Mutating a minibinder against iron-sulfur cluster assembly protein 2

The target was iron-sulfur cluster assembly protein 2: MMMLRQTSRKAYLGLQASPLGLGRRLYHENVIDHFENPRNVGSFNRNDPNVGTGLVGAPACGDLMSLQIKVDDSGQIIDTRFKTFGCGSAIASSSVASEWIKGKTLDEVMTIKNAEIAKHLRLPPVKLHCSMLAEDAIKSAVRDYKEKQAKTNAAAAEETVKA

The starting binder was: DREEMRELTDAFLDVFMGGGPPPLDEDEGDEDYMVRNMRRVRRRNPELFRRFARFFERRFRRMSPEEREAYRLLHRLLRRVEQ

A model of the two together, with the target as the first chain:
Amino acid sequence: MMMLRQTSRKAYLGLQASPLGLGRRLYHENVIDHFENPRNVGSFNRNDPNVGTGLVGAPACGDLMSLQIKVDDSGQIIDTRFKTFGCGSAIASSSVASEWIKGKTLDEVMTIKNAEIAKHLRLPPVKLHCSMLAEDAIKSAVRDYKEKQAKTNAAAAEETVKA
Amino acid sequence: DREEMRELTDAFLDVFMGGGPPPLDEDEGDEDYMVRNMRRVRRRNPELFRRFARFFERRFRRMSPEEREAYRLLHRLLRRVEQ
Repeated sequence: MMMLRQTSRKAYLGLQASPLGLGRRLYHENVIDHFENPRNVGSFNRNDPNVGTGLVGAPACGDLMSLQIKVDDSGQIIDTRFKTFGCGSAIASSSVASEWIKGKTLDEVMTIKNAEIAKHLRLPPVKLHCSMLAEDAIKSAVRDYKEKQAKTNAAAAEETVKA
Repeated sequence: DREEMRELTDAFLDVFMGGGPPPLDEDEGDEDYMVRNMRRVRRRNPELFRRFARFFERRFRRMSPEEREAYRLLHRLLRRVEQ
């Protein structure tokens, strides 16, 4: 049936319209900027006690994201690094997250919501999970850092008692 | 083991990000882009890719149904790369 006449061909061509939101020309300019000029790509030593690492995966899209924060004695994030395997939205979301949290305190970054990242990148609904992953990475990095600091403080307190 | 998975994932990400992400093609879908990128990691470090893929496959087989659903796309990408 194919086999079908030219009329079916017109309907068929309409159904073959490119997958919207999947190609470079359909990404917002902010996605392209953060993809082509990603901020803070790289890594710190994971064992540095002043570094918190958030390593997360996005179930729905197969994204893998590592976000690291370096925190000073005042509790301020002074530097960040990220590495992300994923679609352009995932790479851009982690780049945005790494840039936005620099200079903020741990409490301030815990208030950053995926909706803010998604709004900045103009993510369509099918890509909102990329901004959610970036929020999860921030929270995971903060949690990792706080756990390291709790261990360091407990060790220091035990040493003082023994002295 | 959780620490081995973290180390393999970090190394995988290092290989991928080590020349910046490849350019987005105008009409390439996200899944095809990610398969292309995963093949790039395999070309750059085939031993690492093999270890990552084998470790993930072993863990995937032991996951609960809920966890398996959560990682289904990553598993599909790895299978496509082997084709």

All structures and binding effects here came from computation, not measurement.

The first mutant was p.Asp30Leu + p.Met34Tyr. The binder's loop residue Asp30 had salt-bridged target Lys127 and hydrogen-bonded to target Tyr27, while Met34 in helix 3 lay against target Gly62, Phe85, Gly86 and Cys87. Following these mutations, the binder was predicted to bind far less tightly. No reliable pose emerged, so lost charge pairing and crowding by the new ring were only possible explanations. The starting design remained the running best.

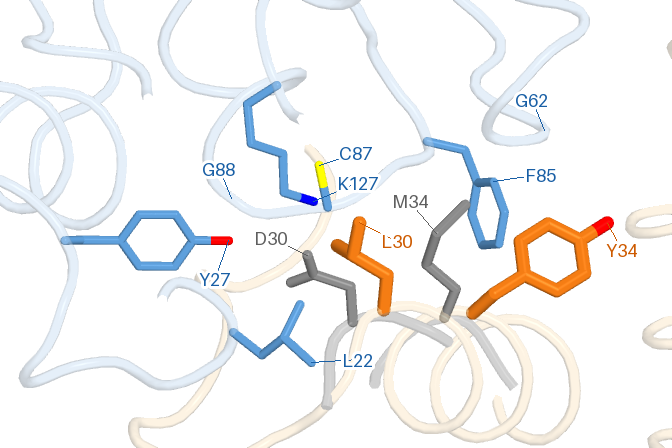
Mutant p.Asp30Leu + p.Met34Tyr is laid onto the earlier pose, with old side chains gray, new ones orange and target residues, including Tyr27, Phe85 and Lys127, blue. Dashes in these pictures mark polar contacts in a single prediction; the discussion ignores those that don't recur across predictions.

Mutation p.Leu73Gly removed a helix 5 side chain that had rested on target Ala60. Predicted affinity turned out higher, and this became the running best. Gly73 formed backbone-to-backbone hydrogen bonds with target Pro59 and Ala60, and binder Ala70 and Leu74 also bonded to that loop's backbone. Removing the leucine probably let the main chains approach closely enough to pair.

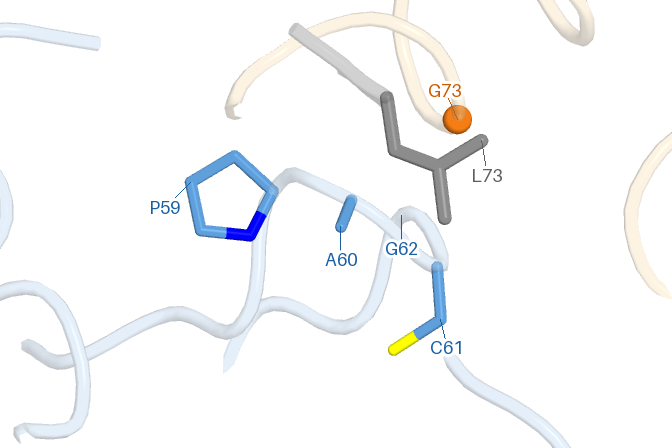
Mutation p.Leu73Gly is shown with target Pro59, Ala60, Cys61 and Gly62.

Also in helix 5, p.Glu67Trp + p.Tyr71Lys replaced a glutamate with no lasting contact and a tyrosine that leaned on target Pro59. In modelled binding, the pair was a step backward and was dropped. Trp67 reached target Pro59, but Lys71 found no partner, and binder residues 70, 73 and 74 each lost a backbone hydrogen bond. The new packing apparently could not make up for these losses.

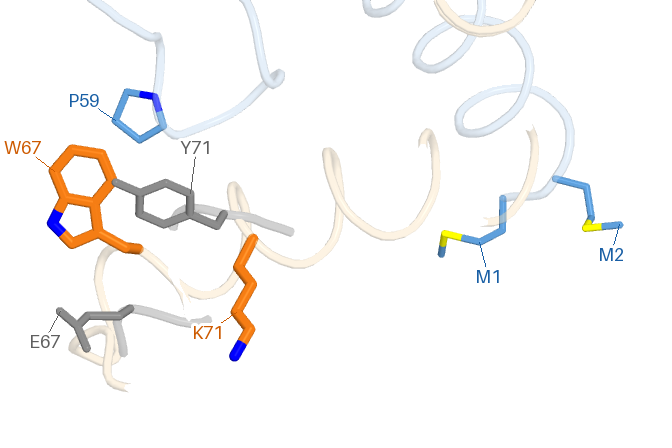
Mutant p.Glu67Trp + p.Tyr71Lys is shown with target Met1, Met2 and Pro59.

In p.Glu3Pro + p.Asp25Glu, Glu3 of helix 1 had made no persistent contact, and Asp25 of helix 2 only grazed target Arg24. Applied to the running best, the pair was computed to be about binding-neutral and was not kept. Pro3 stayed off the target and Glu25 brushed the same arginine, suggesting that neither position contributed much in this pose.

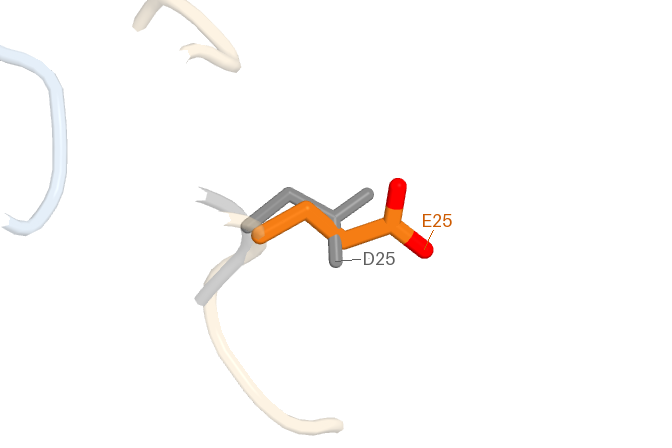
Mutation p.Asp25Glu is shown with no target residue near enough to draw.

Mutation p.Phe16Tyr added a hydroxyl to a helix 1 ring nestled against target Thr84, Phe85 and Ile91. It weakened predicted affinity, so Phe16 stayed. The tyrosine kept the first two contacts but lost target Ile91. A hydroxyl is costly to bury without a hydrogen-bond partner, which may explain its poor fit on this largely nonpolar patch.

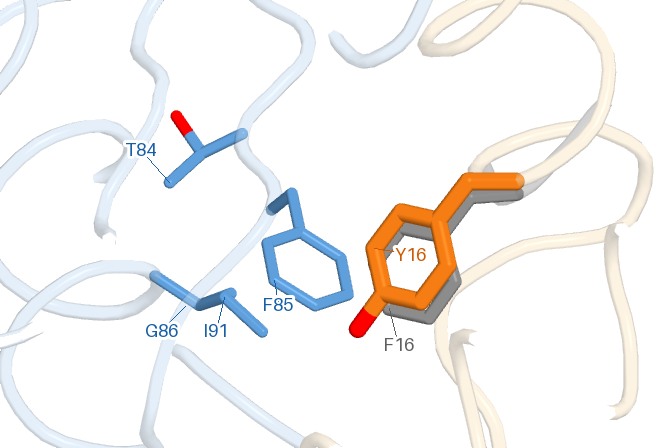
Mutation p.Phe16Tyr is shown with target Thr84, Phe85 and Ile91.

Mutation p.Ala70Gly trimmed a helix 5 residue whose backbone bonded to that of target Ala60. With it introduced, binding was expected to stay about the same, and the alanine was retained. Gly70 made the same bond, so the methyl group seemed dispensable.

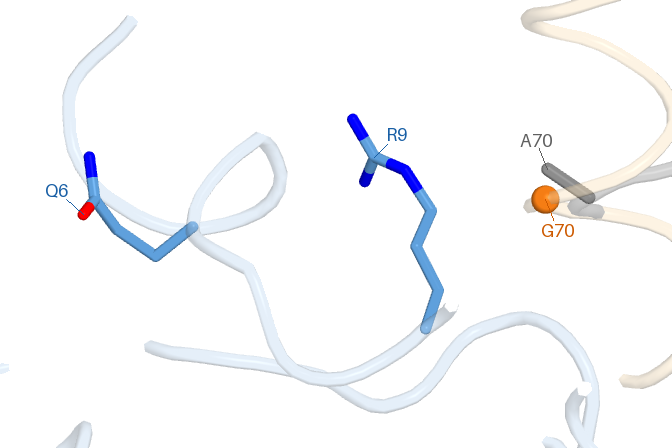
Mutation p.Ala70Gly is shown with target Gln6 and Arg9.

Next came p.Asp14Thr + p.Met34Gln. Asp14 in helix 1 had salt-bridged target Lys83, and Met34 lay against target Gly62 and Phe85 through Cys87. Following these mutations, the binder was predicted to bind more tightly, and both were carried forward. Thr14 hydrogen-bonded to target Lys83, although binder Asp10 lost its salt bridge to target Arg46. Gln34 still touched target Phe85 and Gly86 and added hydrogen bonds to the target's Asp63 and Cys61 backbone. Glutamine offers roughly methionine's reach with a polar tip, a plausible advantage here, though neither mutation was tested alone.

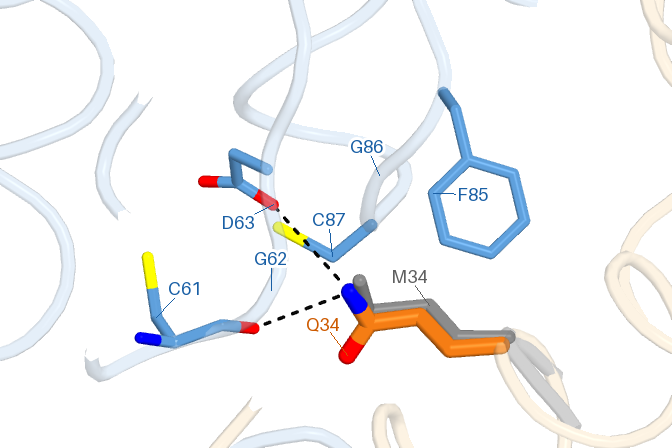
Mutation p.Met34Gln is shown with target Cys61, Asp63, Phe85 and Gly86.

In p.Leu13Tyr + p.Leu74Ala, Leu13 of helix 1 had sat among target Leu64, Lys83, Thr84 and Phe85, while Leu74 of helix 5 shared a backbone hydrogen bond with target Pro59. Computed affinity turned out far lower, and the pair was discarded. The binder shifted, Tyr13 kept only target Lys83 and Thr84, and Ala74 touched target Cys61. Binder Thr14, Phe16 and Met17 each lost a contact, suggesting that the larger tyrosine unseated helix 1, though the alanine may have contributed.

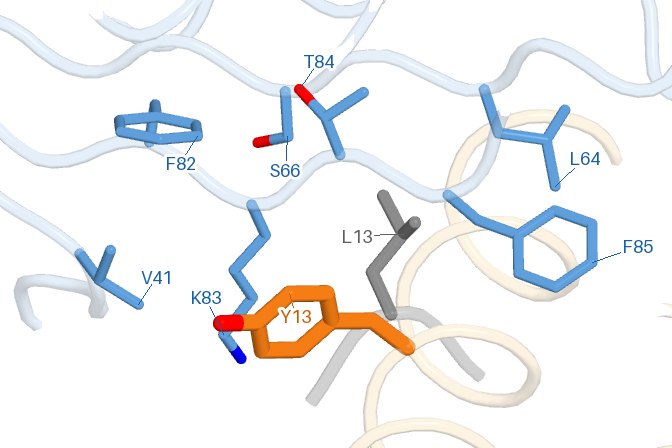
Mutation p.Leu13Tyr is shown with target Leu64, Lys83, Thr84 and Phe85.

Mutant p.Asp10Tyr + p.Glu26Leu replaced two acids: Asp10 in helix 1, by now paired with target Lys83, and Glu26 in helix 2, paired with target Arg25. For predicted binding, this was a step back from the running best, which stood. Tyr10 lay against target Arg46 and Leu26 against target Arg24 and Tyr27. Both salt bridges vanished, as did one between binder Asp27 and target Arg25. Packing was probably a poor substitute for charge pairing on these basic surfaces.

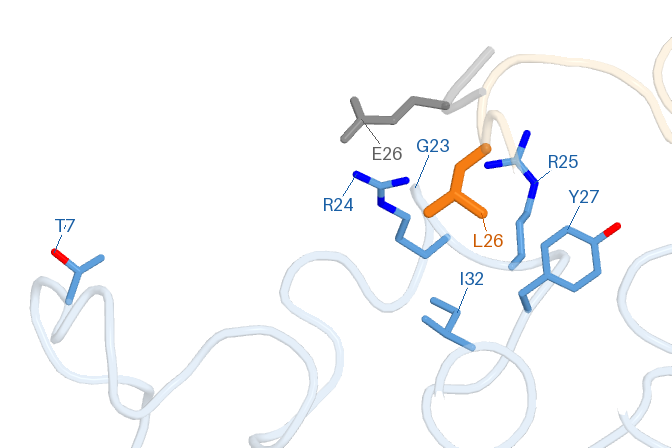
Mutation p.Glu26Leu is shown with target Arg24, Arg25 and Tyr27.

In helix 3, p.Tyr33Lys + p.Gln34Val replaced a tyrosine touching target Phe35 and the glutamine bonded to target Cys61 and Asp63. Applied to the running best, the pair disfavored modelled binding and was rejected. Lys33 sat near the like charge of target Lys127, and Val34 touched target Gly62 and Phe85 without those hydrogen bonds. The pose moved and helix 1 lost packing. Repulsion and lost polar contacts could both have mattered.

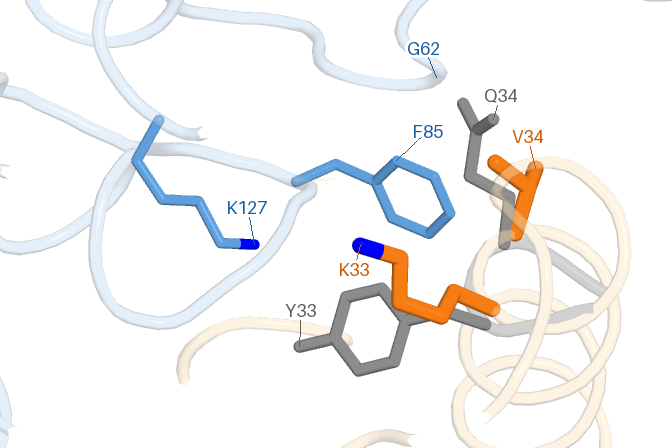
Mutant p.Tyr33Lys + p.Gln34Val is shown with target Gly62, Phe85 and Lys127, the old binder laid onto the new pose.

In p.Pro22Phe + p.Gly73Val, the loop proline had skimmed target Phe35, and Gly73 bonded to the backbone of target Ala60. The pair weakened predicted affinity and was set aside. Phe22 remained marginal, while Val73 rested on target Ala60 and Cys61 without the backbone bond. Binder Asp27 also lost its salt bridge. Like the original leucine, valine probably held the main chains apart, although its effect was not isolated.

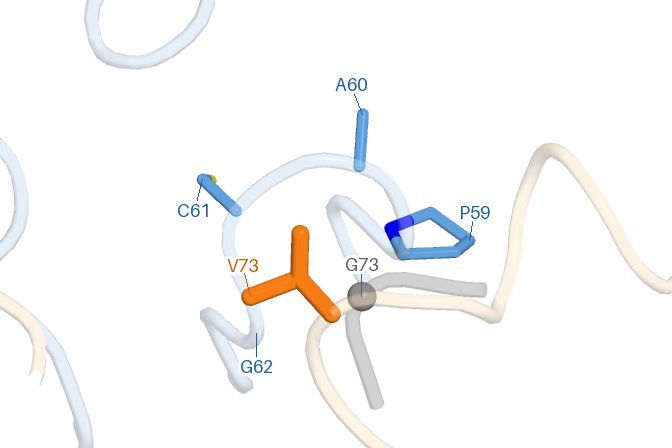
Mutation p.Gly73Val is shown with target Pro59, Ala60 and Cys61.

Mutant p.Arg6Phe + p.Glu28Leu changed a helix 1 arginine lying on target Leu55 and a helix 2 glutamate that scarcely reached target Leu22 and Gly23. With these introduced, binding was expected to improve, and the mutant became the running best. In a shifted pose, Phe6 covered target Arg46, Thr53 and Leu55, and Leu28 met target Leu26, Tyr27 and Lys127. Binder Asp27 traded its salt bridge for packing against target Tyr27 and Cys87. Burying more nonpolar surface likely helped, but the credit could not be divided between the mutations.

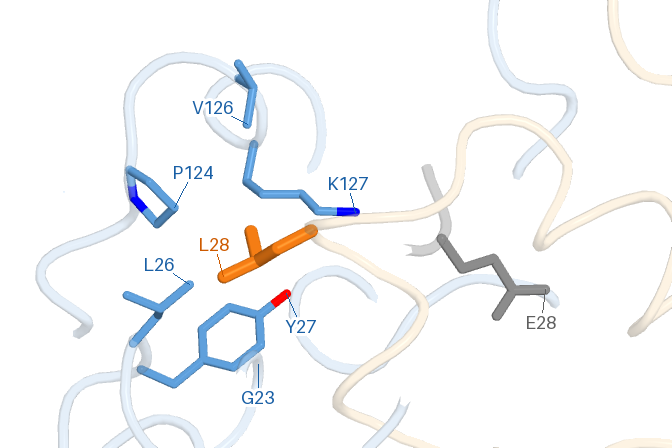
Mutation p.Glu28Leu is shown with target Leu26, Tyr27 and Lys127, the old binder laid onto the new pose.

Mutant p.Phe16Lys + p.Leu28Glu put charges where Phe16 had touched target Thr84 and Phe85, and Leu28 target Leu26, Tyr27 and Lys127. Following these mutations, the binder was predicted to bind far less tightly, and neither was kept. The pose shifted, and Glu28 only grazed target Leu22. Lys16 touched target Phe85 and bonded to the target's Thr84 backbone, apparently too little to repay the hydrophobic packing given up at the two sites.

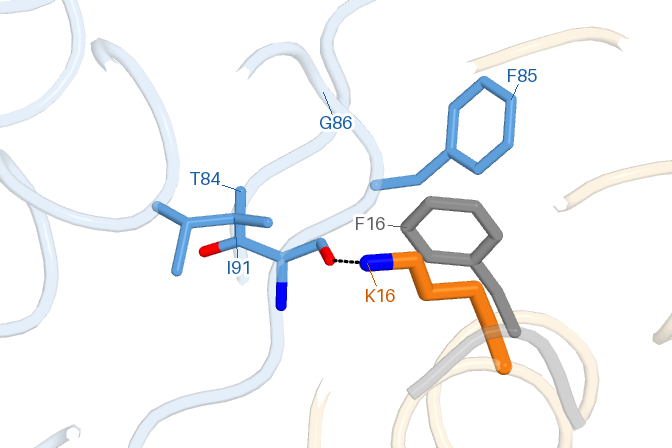
Mutation p.Phe16Lys is shown with target Thr84, Phe85 and Ile91.

In p.Met17Tyr + p.Leu77Ile, Met17 of helix 1 had contacted target Val41 and Phe82 through Thr84, and Leu77 of helix 5 touched target Gly62. Predicted affinity turned out essentially unchanged, so the running best stood. Tyr17 gave up target Phe82 but bonded to the backbone of target Thr84, and Ile77 preserved the leucine's contact. Gains and losses, including some elsewhere, seemed to cancel.

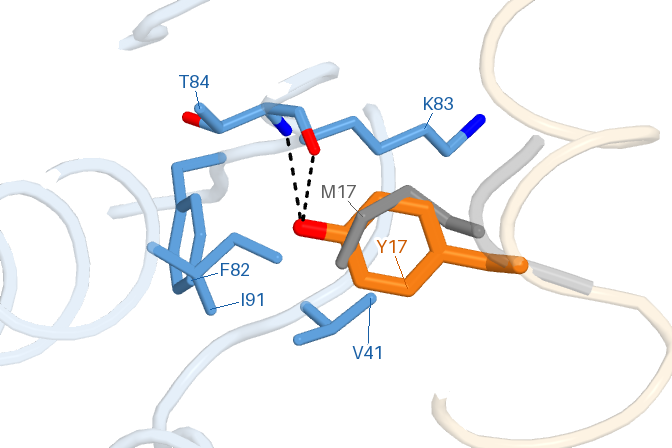
Mutation p.Met17Tyr is shown with target Val41, Phe82, Lys83 and Thr84.

Mutant p.Arg61Ala + p.Tyr71Trp altered a helix 4 arginine with no stable contact and Tyr71, which by now touched target Gly57 and Leu64 and bonded to the target's Leu55 backbone. In modelled binding, it was neither a gain nor a loss and was not adopted. Ala61 made no contact, while Trp71 spread over target Leu55, Val56, Gly57 and Leu64. Broader packing may have offset the lost hydrogen bond.

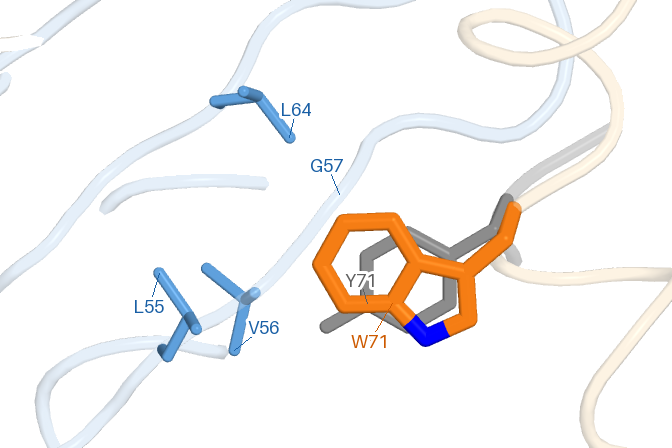
Mutation p.Tyr71Trp is shown with target Leu55, Val56, Gly57 and Leu64.

In p.Asp10Ser + p.Leu74Arg, Asp10 had salt-bridged target Lys83, and Leu74 lightly brushed target Gly62 and Leu64. Applied to the running best, the pair strongly disfavored predicted binding and was dropped. Ser10 lost touch with the target, Arg74 pressed on target Gly62, and the binder shifted, losing packing at its Pro22 and Asp27. The missing salt bridge or the bulky new charge could have been responsible, and the contacts did not settle which.

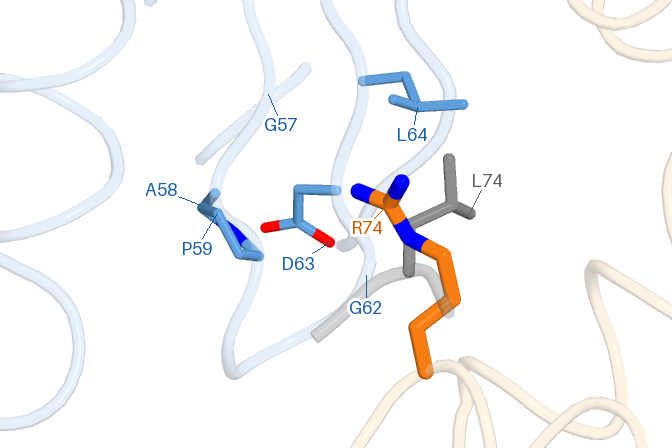
Mutation p.Leu74Arg is shown with target Gly62, Asp63 and Leu64.

The best design overall carried p.Arg6Phe + p.Asp14Thr + p.Glu28Leu + p.Met34Gln + p.Leu73Gly and was predicted to bind far better than the start. Its sequence was: DREEMFELTDAFLTVFMGGGPPPLDEDLGDEDYQVRNMRRVRRRNPELFRRFARFFERRFRRMSPEEREAYRGLHRLLRRVEQ

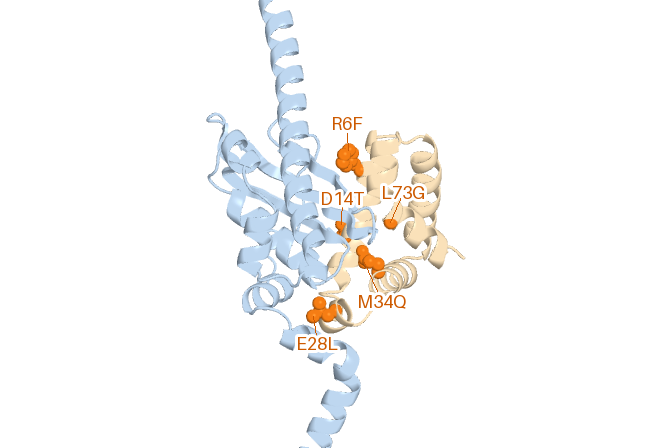
The final complex is shown with the target pale blue, the binder pale orange and side chains that differ from the start as orange spheres.

The predictions favored a nonpolar face on binder helix 1, with Phe12, Leu13, Phe16 and Met17 covering the target strands around Leu64 and Phe82 through Phe85, and Asp10 and Thr14 engaging target Lys83. They also favored glycine at binder position 73, against the backbone of the target's Pro59 loop, the only gain traced to a single mutation. Paired mutations supported an aromatic ring at binder position 6 over target Leu55, a hydrophobic side chain at 28 beside target Leu26 and Tyr27, and a hydrogen-bonding amide at 34 reaching target Asp63. Binder positions 17 and 71 appeared to tolerate larger aromatics.

The predictions disfavored polarity at binder position 16, even one hydroxyl. Judging from pairs alone, they also argued against tyrosine at 13, valine at 73, tyrosine or valine at 34, positive charge at 33, 71 or 74, and removing the binder's salt-bridging acids at 10, 26 or 30.